# Reshaping a minibinder for an IclR helix-turn-helix protein

A tryptophan sits in a loop near the end of the target chain, offering its broad indole ring to side chains from two binder helices. The target is an IclR helix-turn-helix domain-containing protein from Streptosporangium, possibly just one domain of it, and its partner is a 67-residue minibinder. Every structure and binding outcome here is a computer prediction, with nothing measured in the lab.

Target sequence: MNERPDVQALSGVDTDVYEAVSGLAVQGRRATVAEVAHATDLPEETVRRSLDGLTEAGWLKAAGTAYVLGPHGWGLEY

Starting binder: SAVLNDVKQEALRYARMVRAVGGRETREGRQLLRELMSKIDQISRKYNADVDNIMHFGYFLVSRALS

Folding the sequences together gives this model.
Amino acid sequence: MNERPDVQALSGVDTDVYEAVSGLAVQGRRATVAEVAHATDLPEETVRRSLDGLTEAGWLKAAGTAYVLGPHGWGLEY
Amino acid sequence: SAVLNDVKQEALRYARMVRAVGGRETREGRQLLRELMSKIDQISRKYNADVDNIMHFGYFLVSRALS
Repeated sequence: MNERPDVQALSGVDTDVYEAVSGLAVQGRRATVAEVAHATDLPEETVRRSLDGLTEAGWLKAAGTAYVLGPHGWGLEY
Repeated sequence: SAVLNDVKQEALRYARMVRAVGGRETREGRQLLRELMSKIDQISRKYNADVDNIMHFGYFLVSRALS
């Protein structure tokens, strides 16, 4: 059993959570906390915290009980 | 999923290469970005996936890798 994740491990959790939301979106499925927790095999509390942080940072948007992908900045870089 | 794994591979490869050539604002860095965009388009066609979704995913991974 590993210890409580530090800031670097939490960043890995954010990546796993974002990937799960992306996968659900590609499949046309809603990315609720329960669906993301199932897809990541992470506790719902961990997933909620990560989704909220990703949303606050602009990577996601909340849409009712689900999360959708936020805008990307690719156009600004080419 | 297979589509996201392909995007992740290309995005992380891009991040390593752009660091090696001195950053995104070099001539080499800009060319690497154009190649990544082409790869993402190819992946979209390969899996019949909405290109916008996989562009978001790629952008996230690159942003984290280069931060």

The binder's third helix supplies most of the starting interface, lying against the target's helical T15, Y18, E19 and S22 and reaching its loop residues W59, H72 and W74, the tryptophan above. Helix 2 also leans on W74, while helix 1 meets E19 and S22. Each mutant is built on, and compared with, the best design so far, called the reference.

## L4F

L4F is predicted to bind more weakly and is set aside. In helix 1, the binder's L4 rests against target E19 and S22. The mutant cannot be placed reliably on the target, so its contacts are unknown, but a rigid ring may fit poorly in the space leucine occupies.

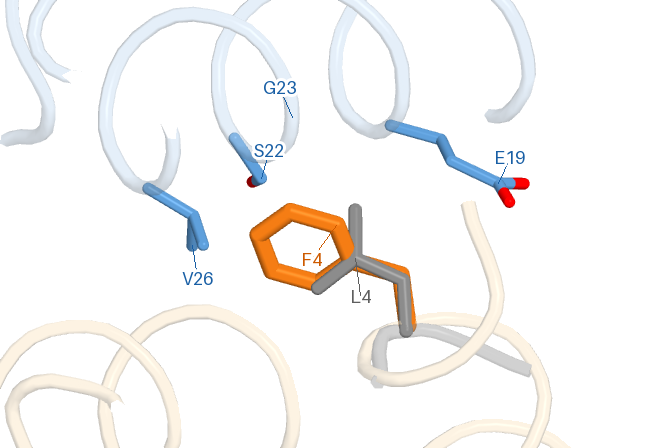
L4F laid onto the reference pose, with the old side chain in gray, the new one in orange, and target E19, S22, G23 and V26 in blue. Throughout, dashed lines are the polar contacts of just the one model drawn; the text follows the consensus of the predictions, so the two can differ.

## F57D

With F57D, the modelled interface deteriorates sharply. The binder's F57, in helix 3, lies across target Y18, E19 and S22, and the mutant has no dependable binding geometry. Aspartate removes a broad nonpolar surface and would bring a negative charge near E19, both plausible costs. F57 stays.

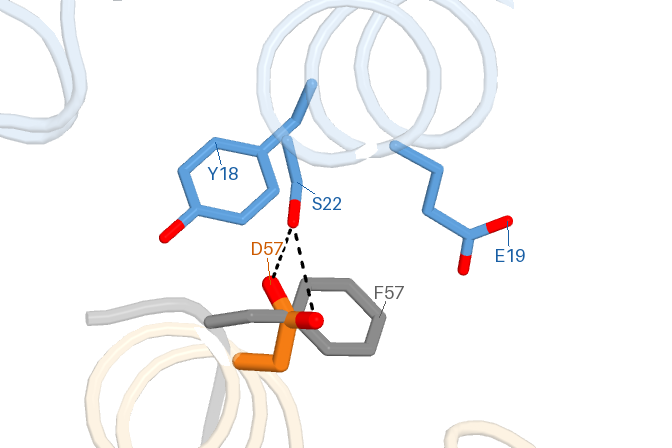
F57D beside target Y18, E19 and S22.

## Y59E

Y59E leaves predicted binding about the same. The binder's Y59, also in helix 3, contacts target W59, H72, G73 and W74. Glutamate keeps most of this packing and hydrogen bonds to the G73 backbone. Elsewhere, binder L12 and R64 pick up target L10, while hydrogen bonds from binder M55 to W74 and R64 to S11 disappear. Gains and losses may cancel, and the reference stands.

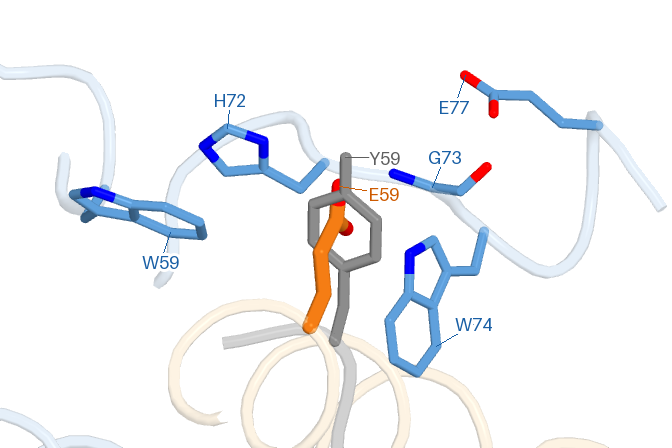
Y59E among target W59, H72, G73, W74 and E77.

## F60Y

F60Y improves the modelled interface and becomes the reference. At this helix 3 position, either ring nestles against target T15, Y18, L54 and W59. The added hydroxyl makes no evident hydrogen bond, and binder R64 loses its bond to target S11, so the contacts do not explain the gain.

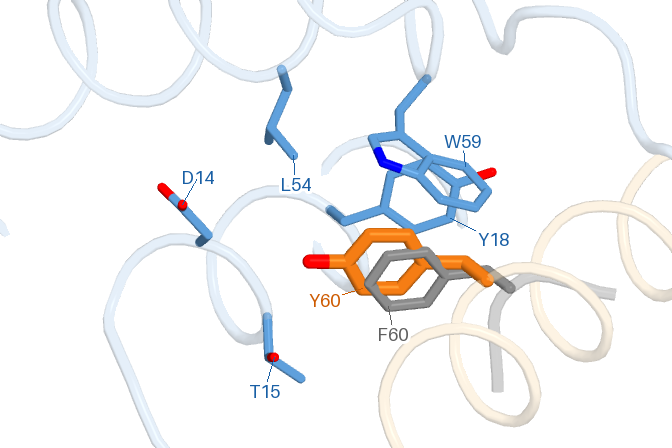
F60Y with target D14, T15, Y18, L54 and W59.

## Y59W

Y59W is expected to bind about as well as the reference and is not kept. The larger ring preserves tyrosine's contacts with target W59, H72, G73 and W74 and extends to E77. Covering more of this loop apparently adds little.

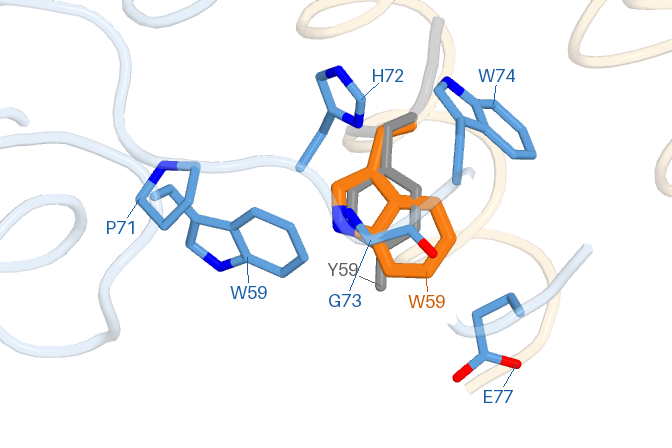
Binder Y59W beside target W59, H72, G73, W74 and E77.

## L61Y+S67M

L61Y+S67M is expected to be a much weaker binder. In helix 3, binder L61 only grazes target L10 and T15, whereas tyrosine lies against E19 and hydrogen bonds to it. Binder I40 also gains contact with target W74, and the binder's terminal position 67 has no lasting contact as either residue. These added interactions do not account for the decline, and neither mutation can be blamed alone. Both are dropped.

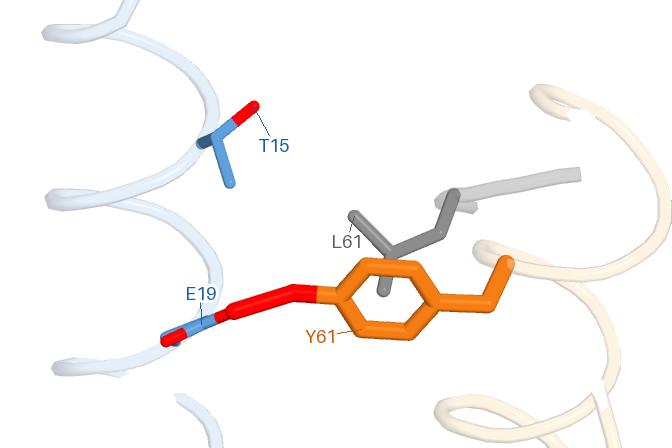
L61Y near target T15 and E19.

## I54Y

Predicted binding falls steeply with I54Y, so isoleucine stays. The binder's I54 merely brushes target V26, and tyrosine finds no steady partner on the target. Meanwhile, binder L4 loses target S22 and binder V62 loses W74. Such scattered losses suggest that the bulky ring disturbs how the binder's helices sit.

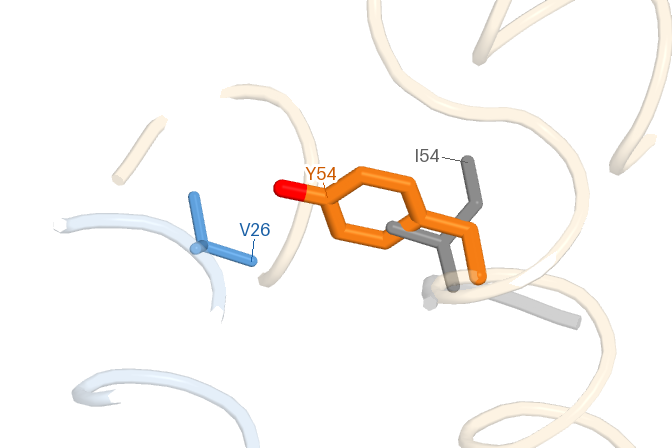
I54Y next to target V26.

## N53I

N53I is predicted to bind far more tightly and is carried forward. In the reference, binder N53, early in helix 3, touches target A25 and hydrogen bonds to its backbone. Isoleucine gives up that bond and settles against A25, V26 and L69. These target side chains are all nonpolar, so covering them with a branched hydrocarbon probably pays better than a hydrogen bond that water could also supply.

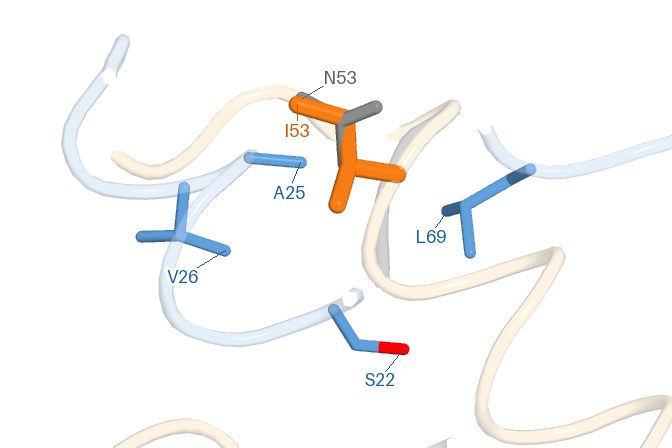
N53I with target S22, A25, V26 and L69.

## Y60F

Y60F, which restores the starting residue, makes no appreciable difference to the modelled interface. Phenylalanine keeps target T15, Y18 and W59 and trades L54 for L10, while binder L12 loses its own contact with L10. Tyrosine's earlier advantage does not show in this background, suggesting that the hydroxyl is dispensable. The reference retains Y60.

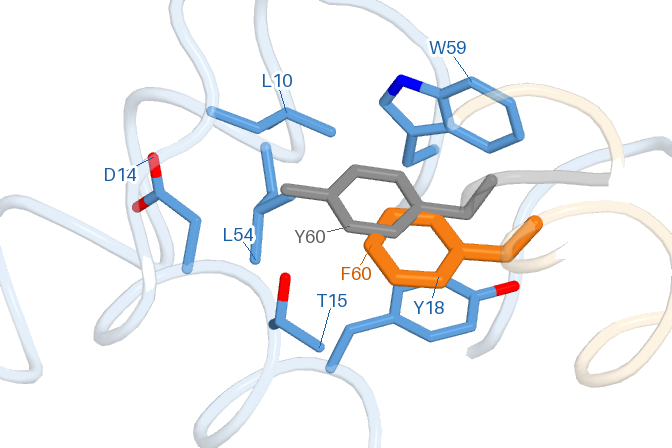
Y60F among target L10, D14, T15, Y18, L54 and W59.

## Y59K

With Y59K, predicted binding holds level and the reference is unchanged. Lysine loses tyrosine's contact with target H72 but still lies along W59, G73 and W74, adding a hydrogen bond to the G73 backbone. Since glutamate is tolerated too, charge seems to matter little here.

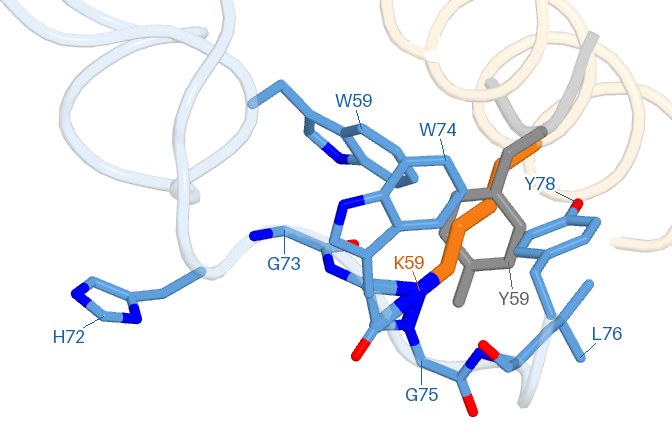
Y59K beside target W59, H72, G73, W74 and nearby residues.

## L4M+K8M

The modelled interface deteriorates greatly with L4M+K8M, and neither mutation is kept. Binder M4 touches target E19 and S22 just as leucine does, and binder I53 gains S22. M8, however, only skims E19, with which K8 forms a salt bridge. Losing that charge pair is a likely cause, although K8M is never tested alone.

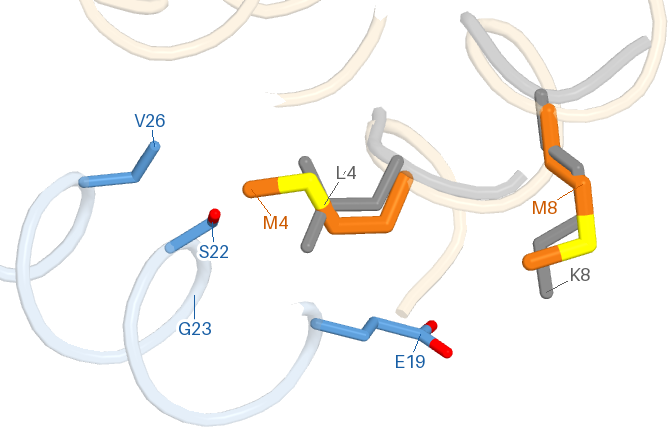
L4M+K8M facing target E19, S22, G23 and V26.

## R16E

R16E has essentially no effect on predicted binding. The binder's R16, in helix 1, sits near the target's R4, another positive charge. Glutamate removes that potential repulsion but makes no lasting contact of its own. Water may already screen the two arginines from each other. R16 remains.

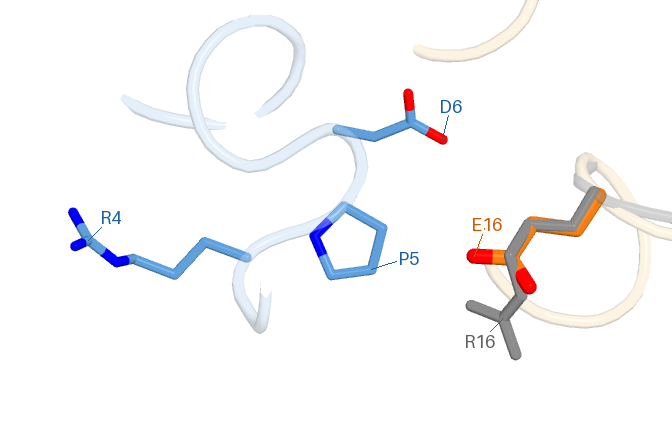
R16E near target R4, P5 and D6.

## D52H

D52H is expected to be a stronger binder and takes over as the reference. Binder D52, early in helix 3, makes only glancing contact with target H72, and histidine has no steady target partner in this mutant. The changes lie elsewhere: binder I53 gains target S22, binder H56 swaps packing against H72 for a hydrogen bond to its backbone, and binder M37 loses Y78. The benefit may be indirect, through a small shift of the helix.

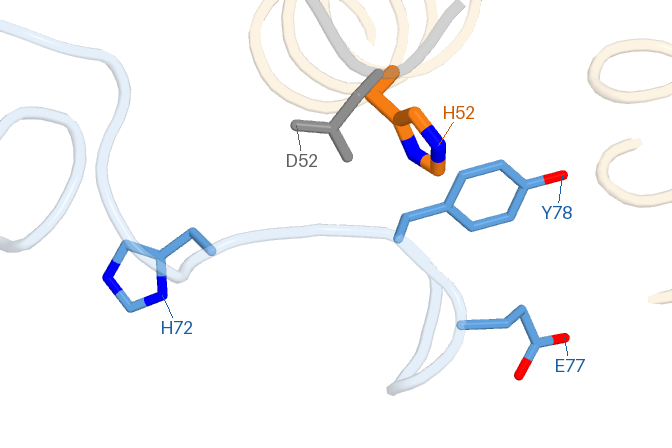
D52H with target H72, E77 and Y78.

## L12Y+H56K

L12Y+H56K is predicted to bind more tightly, and both mutations join the reference. In helix 1, Y12 keeps leucine's contact with target L10. In helix 3, K56 keeps target L69, lies against H72, and hydrogen bonds to the backbone of G70 where histidine uses that of H72. Binder L4 gains target E19, while binder I53 loses S22 and binder L61 loses L10. A flexible lysine may suit the loop's backbone carbonyls, but the credit belongs to the pair.

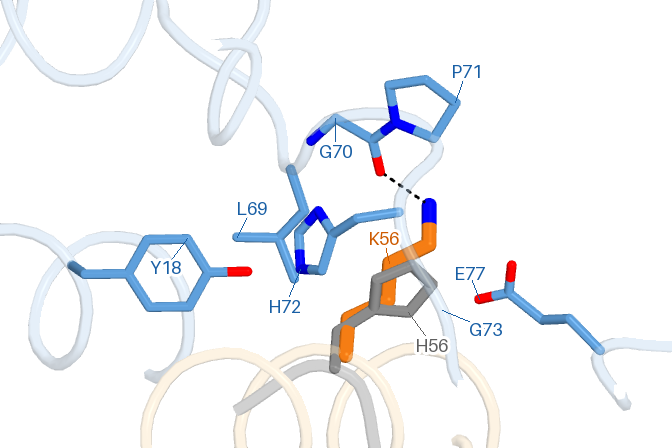
H56K beside target Y18, L69, G70, P71 and H72.

## Y59I

Y59I comes out about even with the reference in predicted binding and is not adopted. Isoleucine holds on to target H72 and W74 but no longer reaches W59 or G73. Binder L36 and M37 lose contact with W74, M55 loses its backbone hydrogen bond to it, and binder R64 gains a hydrogen bond to target T15. The contacts leave it unclear why these losses cost so little.

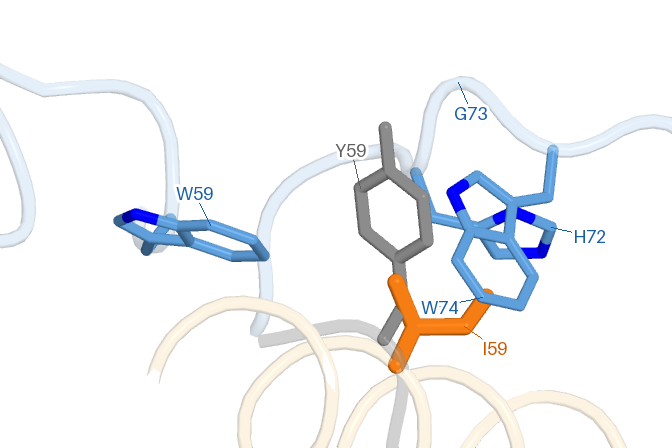
Y59I with target W59, H72, G73 and W74.

## V3M+K56Y

V3M+K56Y is predicted to bind much more weakly, so both are discarded. In helix 1, M3 rests on target V26, which valine scarcely reaches. Y56 keeps target L69 and H72 and adds P71, but lacks lysine's hydrogen bond to the G70 backbone.

The changes spread: binder L33 and V62 lose target W74 and binder L4 loses S22, while binder R30 and L33 gain L76 and binder K8 adds packing against E19. A stiff ring may displace the target's loop, though V3M could also contribute.

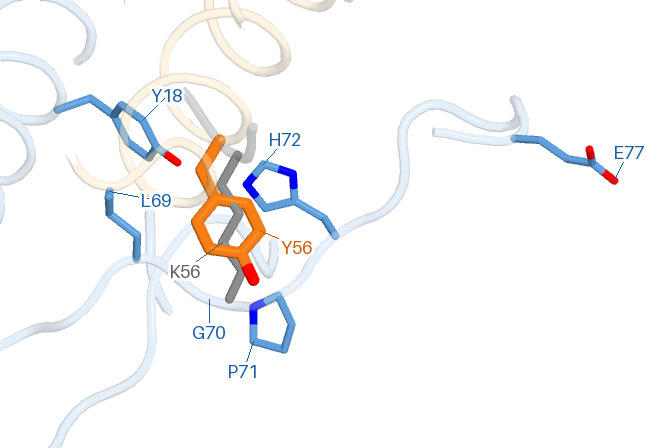
K56Y among target Y18, L69, G70, P71, H72 and E77.

## R64Q

The modelled interface is neither better nor worse with R64Q, and arginine stays. In the reference, binder R64, late in helix 3, has only marginal contact with target D14 and T15, despite its salt bridge to D14 in the starting design. Glutamine just brushes target W59, so there seems little to lose or gain.

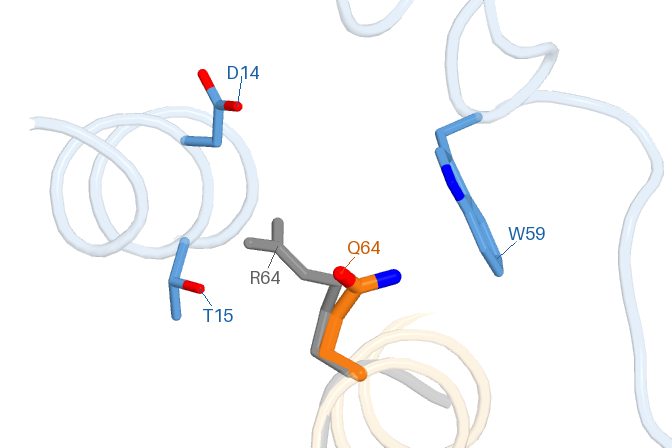
R64Q near target D14, T15 and W59.

## Y60I

Y60I is expected to be a far weaker binder and is rejected. Binder Y60 spans target T15, Y18, L54 and W59, whereas the mutant yields no trustworthy placement. Because phenylalanine also serves here, the likely requirement is an aromatic ring, whose reach and flat face isoleucine cannot match.

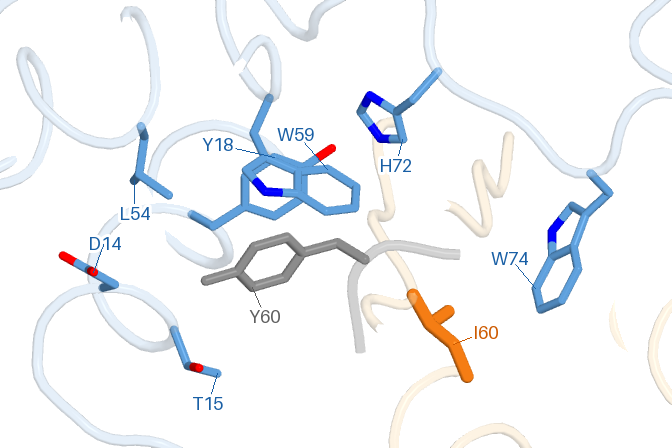
Y60I laid onto the reference pose, with target residues including T15, Y18, L54 and W59.

## The resulting design

The best design of the series carries L12Y+D52H+N53I+H56K+F60Y and is predicted to bind far more tightly than the start. Its interface is modelled with confidence, and in this complex binder H52 rests against target Y78.

Final binder: SAVLNDVKQEAYRYARMVRAVGGRETREGRQLLRELMSKIDQISRKYNADVHIIMKFGYYLVSRALS

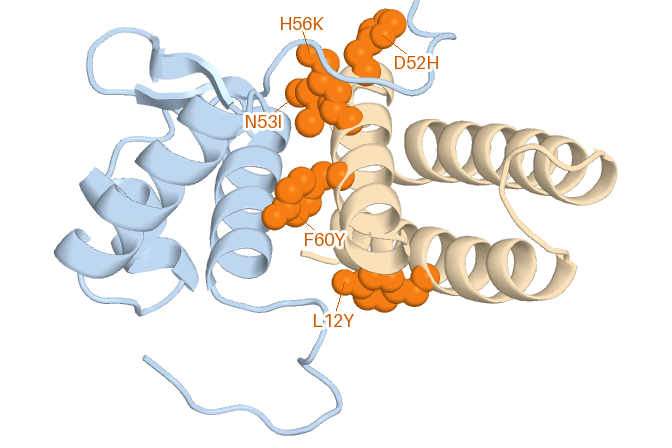
The whole final complex, with the target in pale blue, the binder in pale orange and the side chains that differ from the start as orange spheres.

## What this target wants from a binder

The predictions favor a third helix with a largely nonpolar binding face. Binder I53 covers target A25 and V26 and gives the largest single gain. F57 lies across target Y18, E19 and S22, and an aromatic residue at binder position 60, tyrosine or phenylalanine, meets T15, Y18 and W59.

Around that core, the favored design pairs binder K8 with target E19, keeps leucine at position 4, and uses K56 to reach the target's G70 backbone, though the evidence for both lysines comes from double mutants. Histidine is preferred to aspartate at binder position 52. Binder L33, L36, M37, M55 and V62 surround target W74, but none is tested by mutation. Binder position 59 accepts aromatic, aliphatic and charged side chains despite its place in the interface, and R16E and R64Q are tolerated.

The predictions argue against aspartate at binder position 57, isoleucine at 60, phenylalanine at 4 and tyrosine at 54, as well as the pairs L61Y+S67M, L4M+K8M and V3M+K56Y. They favor keeping the aromatic anchors at 57 and 60 and meeting the target's nonpolar patch with a nonpolar side chain, while extra bulk at the edges offers no dependable benefit.